Mutating a minibinder against hydroxymyristoyl-ACP dehydratase

The target is hydroxymyristoyl-ACP dehydratase from unclassified Acidithiobacillales.

Target sequence: MTPHTSTFRIPVTHPALPGHFPGRPVVPGAITLSEVVAAWRTYAGSSRQVLGFANVKFLSPLLPEETARIAFIDRGTEVVGFEIAVDARRVATGALRCEHG

Starting binder: MSLKNKNILSVKVKGSDGKEYEFYLFKVPVSEVAKAIEEVIKKSKRKLTIKKTKYGNIFIYREGEEYPLVEFVYDPETNLMLVLASLAEIFEEN

Here is the predicted structure of the unmutated complex.
Amino acid sequence: MTPHTSTFRIPVTHPALPGHFPGRPVVPGAITLSEVVAAWRTYAGSSRQVLGFANVKFLSPLLPEETARIAFIDRGTEVVGFEIAVDARRVATGALRCEHG
Amino acid sequence: MSLKNKNILSVKVKGSDGKEYEFYLFKVPVSEVAKAIEEVIKKSKRKLTIKKTKYGNIFIYREGEEYPLVEFVYDPETNLMLVLASLAEIFEEN
Repeated sequence: MTPHTSTFRIPVTHPALPGHFPGRPVVPGAITLSEVVAAWRTYAGSSRQVLGFANVKFLSPLLPEETARIAFIDRGTEVVGFEIAVDARRVATGALRCEHG
Repeated sequence: MSLKNKNILSVKVKGSDGKEYEFYLFKVPVSEVAKAIEEVIKKSKRKLTIKKTKYGNIFIYREGEEYPLVEFVYDPETNLMLVLASLAEIFEEN
């Protein structure tokens, strides 16, 4: 089975980032998770409503300007696996819980 | 603010200690953000730092901690605030 993938990039000027950079800014977890939901809804449409996330692990920070790749492992059930990576570096893993799957 | 009457996504995070931590991801109208911040401050037993960006995003940290307790992130497409918050931290009772 070929997993469905999507990409996103958060520019350094993104309004969700802190107002200044005394250290290196990181992308907030809220944005990362919101991007997973958005990518899933684009792929699956409105018929498989997202109920929540399970087993989320944040493995490394996501930095601005990095191209993140979301890969979904969807077998038609109510549990959809996902992984976020930048090249070979894993950023986060987990599962979506969905209705009507 | 009531978590009972909204489209809230539970986010169960597995920590490196093997324990499960629960956060909530949801959206609120921009007009409700001030009240939500007041509730966070009222419920917190620890000193908080609040950072705002020029676009109205708000990050609330416990003093000395690197990760936010609460994130409010403005979404211009919906004119709503995306919120990621720890329920346990907001409603501590000791």

All structures and binding outcomes here come from computation, not measurement.

The first design carries K14I, L25R and E71L. In the starting parent, Lys14 shares a backbone hydrogen bond with target Val56, Leu25 lies against target Ala30 and Leu33, and Glu71 hydrogen-bonds to that alanine's backbone. These mutations may render the binder far less potent in predicted binding. No reliable pose emerges. Placing a charge against nonpolar residues and removing a hydrogen-bond acceptor could both be costly.

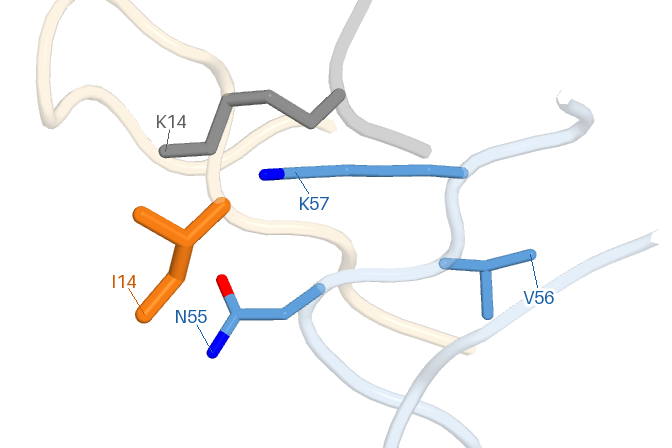
K14I overlaid on the parent's pose, with the old side chain gray, the new one orange, and target Asn55, Val56 and Lys57 blue. Dashes in these pictures mark polar contacts in a single prediction; a bond that most other predictions lack is treated as absent in the text.

The next design combines V11A, F23W and S31K. Of these binder residues, only Val11 steadily touches the target, at Leu33 and Phe53. Swapping them in is predicted to leave a much weaker binder. Its placement is uncertain, though alanine may leave a hydrophobic gap and tryptophan may crowd the fold.

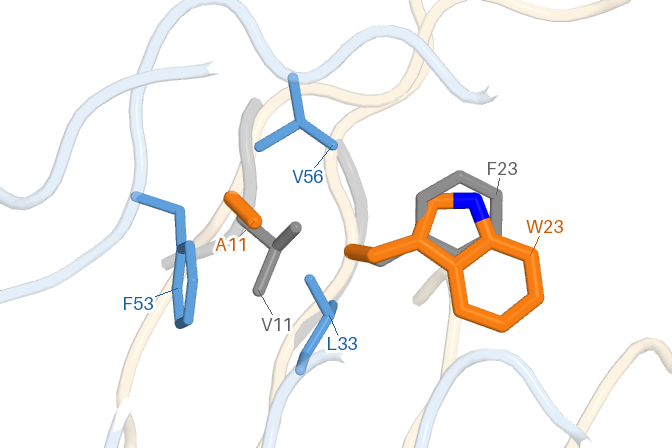
V11A and F23W overlaid on the parent's pose, near target Leu33, Phe53 and Val56.

L9V and E71R alter binder Leu9, which rests on target Val50, Leu51 and Gly52, and the hydrogen-bonding Glu71. According to the structural model, the pair sharply decreases binding. There is no dependable complex to inspect, but valine has less reach, and arginine cannot replace glutamate as an acceptor.

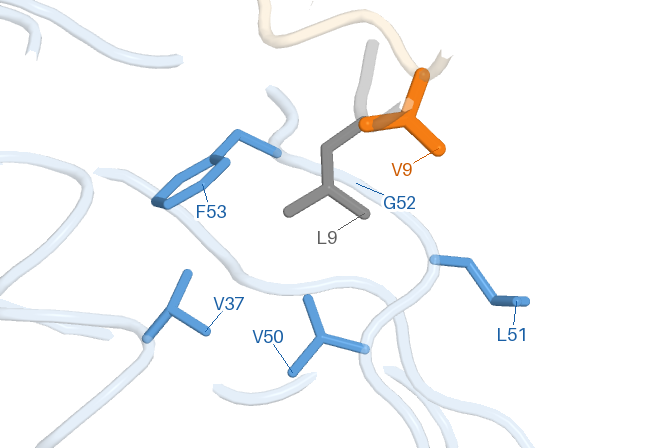
L9V overlaid on the parent's pose, near target Val50, Leu51 and Gly52.

L9M, V73I and L82A change the same leucine, along with binder Val73, which touches target Ala16 and Ile31, and binder Leu82, which touches target Ala30 and Ser34. Here is the call: predicted binding is down. The pose is too uncertain for contacts to explain why.

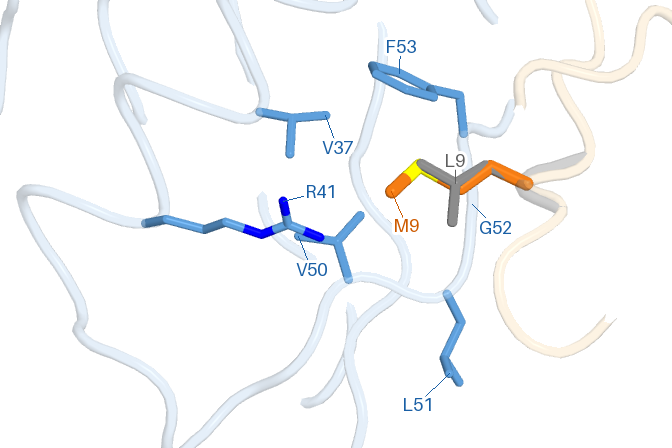
L9M beside target Val50, Leu51 and Gly52.

Now consider S10L, S16K and N57S. In the parent, Ser10 pairs with the backbone of target Phe53, Ser16 has no lasting contact, and Asn57 hydrogen-bonds to the backbone of target Pro15. Put simply, the mutations are expected to make this binder stick more tightly. Leu10 keeps the pairing, which needs no particular side chain. Lys16 grazes target Phe58, Ser57 only brushes target Pro15 and Ala16, and binder Pro76 settles against that proline. The smaller serine may let this region reseat, but no mutation is tested alone. This design becomes the parent.

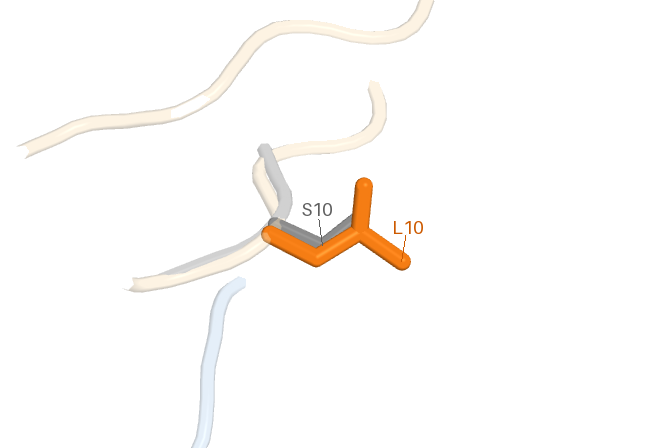
S10L, with no target residue near enough to draw.

I8P and V13I change binder Ile8, in a loop with no steady target contact, and binder Val13, which sits on target Val56 and Phe58. The pair may render the binder more potent, the prediction says. Ile13 keeps both partners, while binder Glu71 gains a hydrogen bond to the backbone of target Gly29 and binder Lys51 leaves target Phe21. Isoleucine may fill the hydrophobic patch better, and proline may stiffen the loop. Both are carried forward.

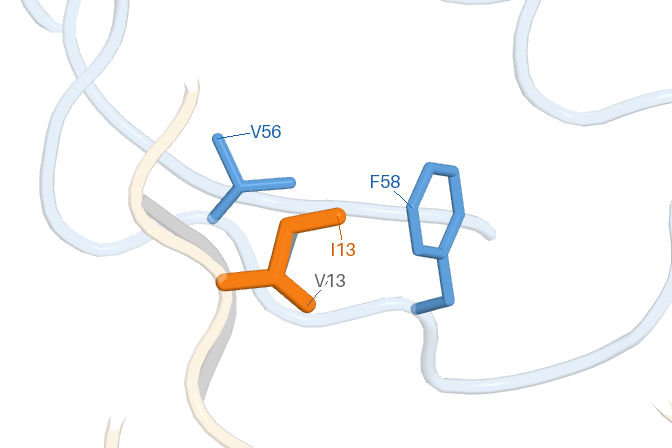
V13I beside target Val56 and Phe58.

The next design has L25Y, F59Y and E71L. The parent's Leu25 touches target Ala30, its Phe59 lies on target Pro28, and its Glu71 bonds to the backbone of target Gly29 and Ala30. Swapping in the three is expected to leave a far weaker binder. Tyr25 shifts to target Ser34, Tyr59 hydrogen-bonds to the backbone of target Ala16, and Leu71 loses both bonds. Binder Lys27 also nears the like-charged target Arg41. Glutamate probably suits the exposed backbone amides at the start of this target helix, which leucine cannot satisfy.

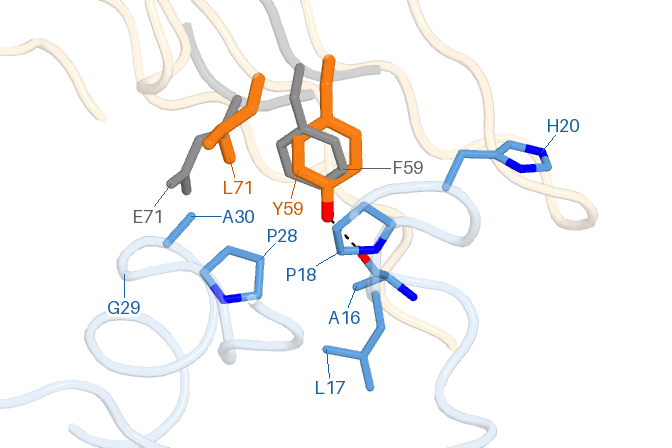
F59Y and E71L near target Ala16, Pro18, Pro28, Gly29 and Ala30.

L9E, S57E and L84I alter three binder residues: Leu9 on target Val50 through Gly52, Ser57 beside target Pro15 and Ala16, and Leu84 on target Ala30 and Leu33. According to the model, they greatly decrease binding. No trustworthy pose results, plausibly because the new charges face largely nonpolar surfaces.

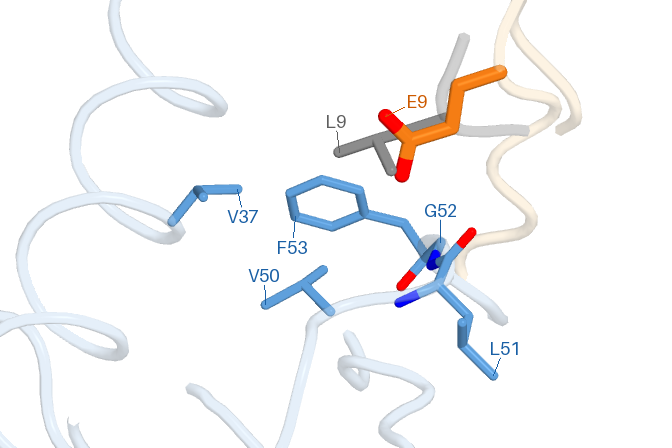
L9E overlaid on the parent's pose, near target Val50, Leu51 and Gly52.

K51V and L82A replace binder Lys51, now without a steady partner, and binder Leu82, which rests on target Ala30. The call is that computed binding is down. Val51 finds no partner either, and Ala82 only skims target Ala30 and Ser34, suggesting that alanine is too short to cover this helix.

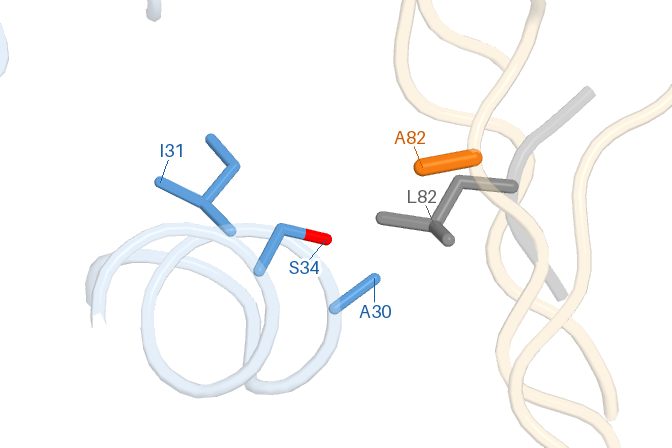
L82A beside target Ala30, Ile31 and Ser34.

Next come K14L, Y61E and P68A. Binder Lys14 pairs with target Val56 and leans on target Lys57, while the other two make no consistent contact. Put simply, this binder is predicted to stick much less tightly. Its pose is unresolved, so the cause is unclear and could lie within its own fold.

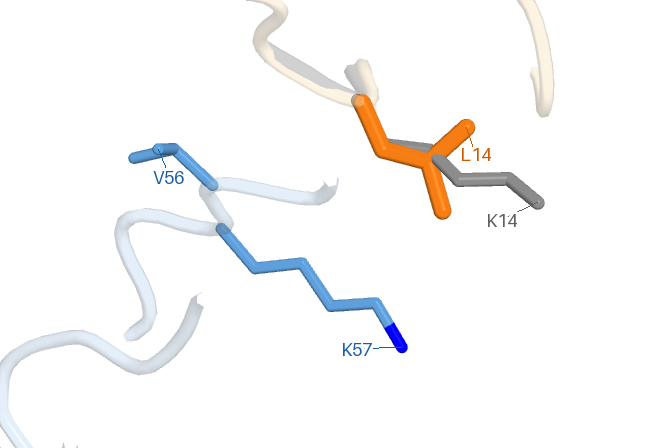
K14L beside target Val56 and Lys57.

K51L, F59M and L84V change the binder's unengaged Lys51, its Phe59 on target Pro28, and its Leu84 on target Ala30 and Leu33. They may render the binder far less potent in modelled binding. Leu51 stays unengaged, Met59 moves to target His20, and Val84 keeps only target Ala30. Despite new packing on target His14 and Pro15, binder Glu71 loses its bond to target Gly29, and binder Glu77 approaches target Glu35. Looser central packing and charge repulsion are plausible causes.

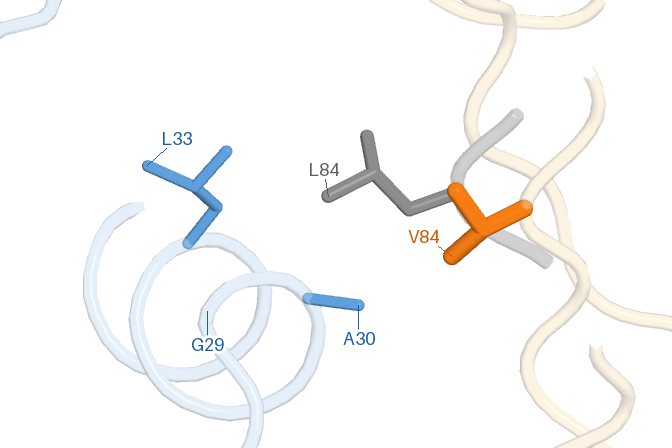
L84V beside target Gly29, Ala30 and Leu33.

Another design combines K14I, Y67M and M81Y. Only binder Lys14 contacts the target, at Val56 and Lys57. Swapping these in is predicted to leave a stronger binder. Ile14 keeps those contacts and adds target Asn55, binder Leu82 regains target Ser34, and the other new residues stay off the interface. Beta-branched isoleucine may steady the pairing strand, which would suggest that the first design suffered from its other mutations. All three pass into the parent.

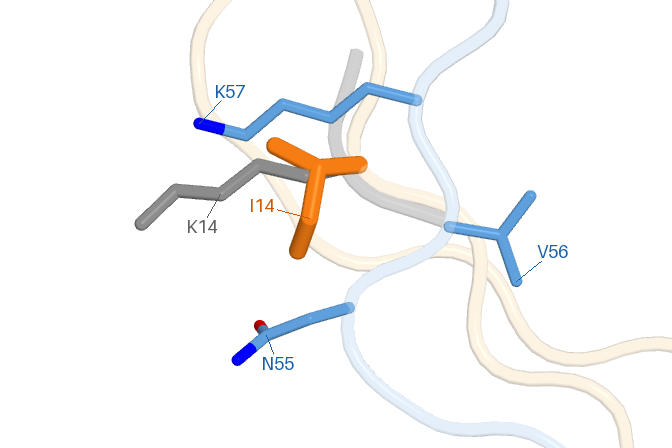
K14I beside target Asn55, Val56 and Lys57.

V73I, T78K and E89L alter binder Val73, now on target Pro28 and Ile31, and two loop residues without regular contacts. According to the structural model, they decrease binding. Ile73 also reaches target Ala16, but binder Leu25 and Glu71 lose their packing against target Ala30, and Glu71 also lifts off target Pro28. The extra methyl group may wedge the surfaces apart.

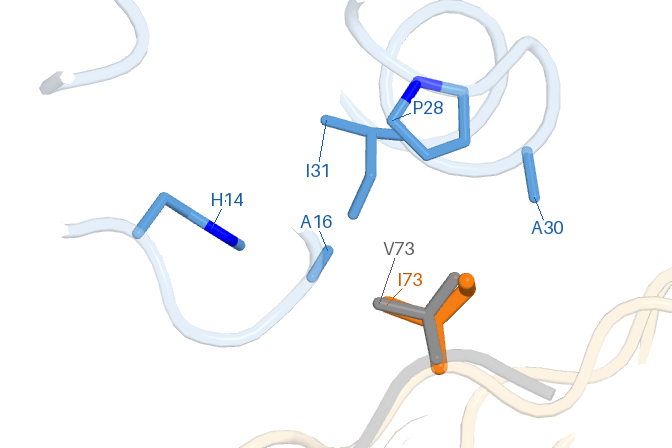
V73I near target Ala16, Pro28 and Ile31.

Y55W, Y61N and L82Y replace the binder's Tyr55 on target Pro15, its Tyr61 at the edge of target His20, and its Leu82 on target Ala30 and Ser34. Here the predicted call is that binding is down. Trp55 adds no partner, Asn61 loses touch, and Tyr82 keeps only the serine. The larger rings seem to add bulk without improving the fit.

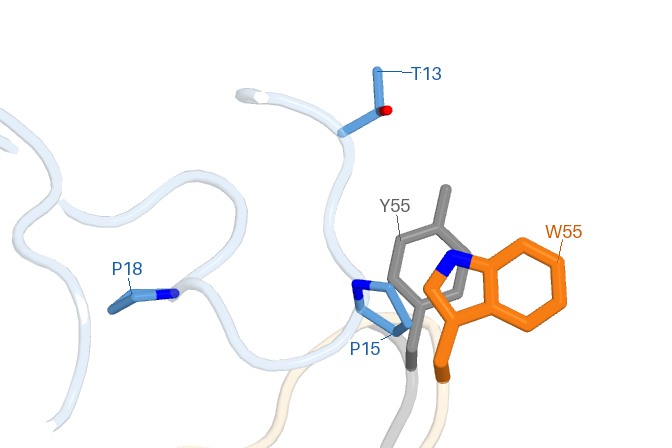
Y55W near target Thr13, Pro15 and Pro18.

L3I and V73I pair a change at the binder's noncontacting Leu3 with another try at its Val73, on target Pro28 and Ile31. Put simply, the binder is expected to stick less tightly. Ile73 again gains target Ala16, and the same packing by binder Leu25 and Glu71 disappears. Seeing this with different companion mutations strengthens the inference that isoleucine is too large here.

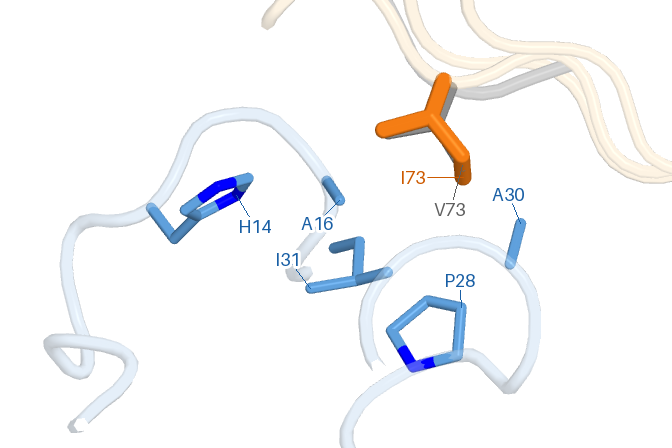
V73I near target Ala16, Pro28, Ala30 and Ile31.

Now take V28L, K51F and L69I. Binder Lys51 lightly touches target His20, and the other two have no stable contact. These mutations may render the binder more potent than the parent in predicted binding. Phe51 merely brushes target Gly19 and His20, binder Leu28 and Ile69 remain unengaged, and binder Thr53 leaves target Pro18. The contacts do not explain the gain. All three mutations are kept.

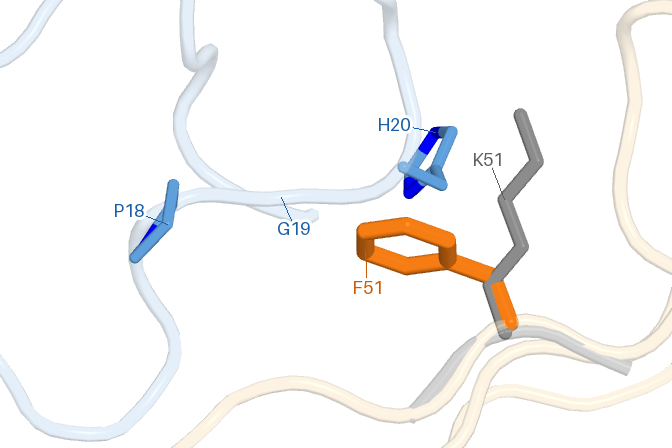
K51F near target Pro18, Gly19 and His20.

That design is the best overall, with a confidently modelled interface and far better predicted binding than the start. It carries I8P, S10L, V13I, K14I, S16K, V28L, K51F, N57S, Y67M, L69I and M81Y.

Final binder: MSLKNKNPLLVKIIGKDGKEYEFYLFKLPVSEVAKAIEEVIKKSKRKLTIFKTKYGSIFIYREGEEMPIVEFVYDPETNLYLVLASLAEIFEEN

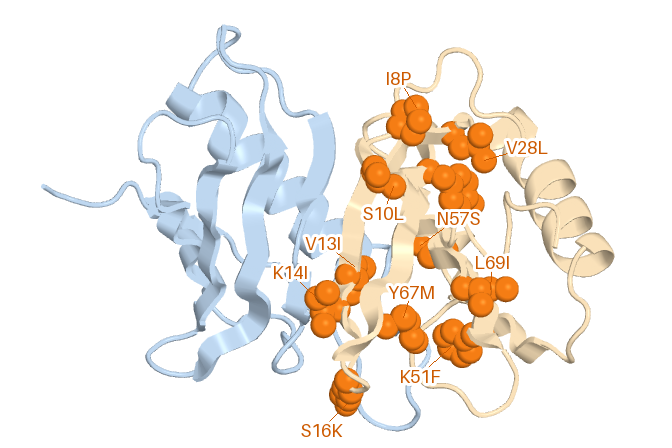
The final complex, with the target pale blue, the binder pale orange and the mutated side chains as orange spheres.

For this target, the predictions favor a binder strand whose positions 10, 12 and 14 pair with the backbone of target Phe53, Asn55 and Val56, supported by the binder's hydrophobic Leu9, Val11, Ile13 and Ile14. They favor glutamate at binder position 71 to bond with the backbone of target Gly29 and Ala30, and leucines at 25, 82 and 84 to cover that helix. Nearby, binder Phe59 and a compact Val73 fit against target Pro28, while binder Tyr55 and Pro76 meet target Pro15. Because the mutations come in groups, each preference is an inference. Taken together, the predictions argue against putting charges on the nonpolar patches, shortening the packing side chains, adding bulk at binder positions 73 or 82, and replacing the binder's Glu71.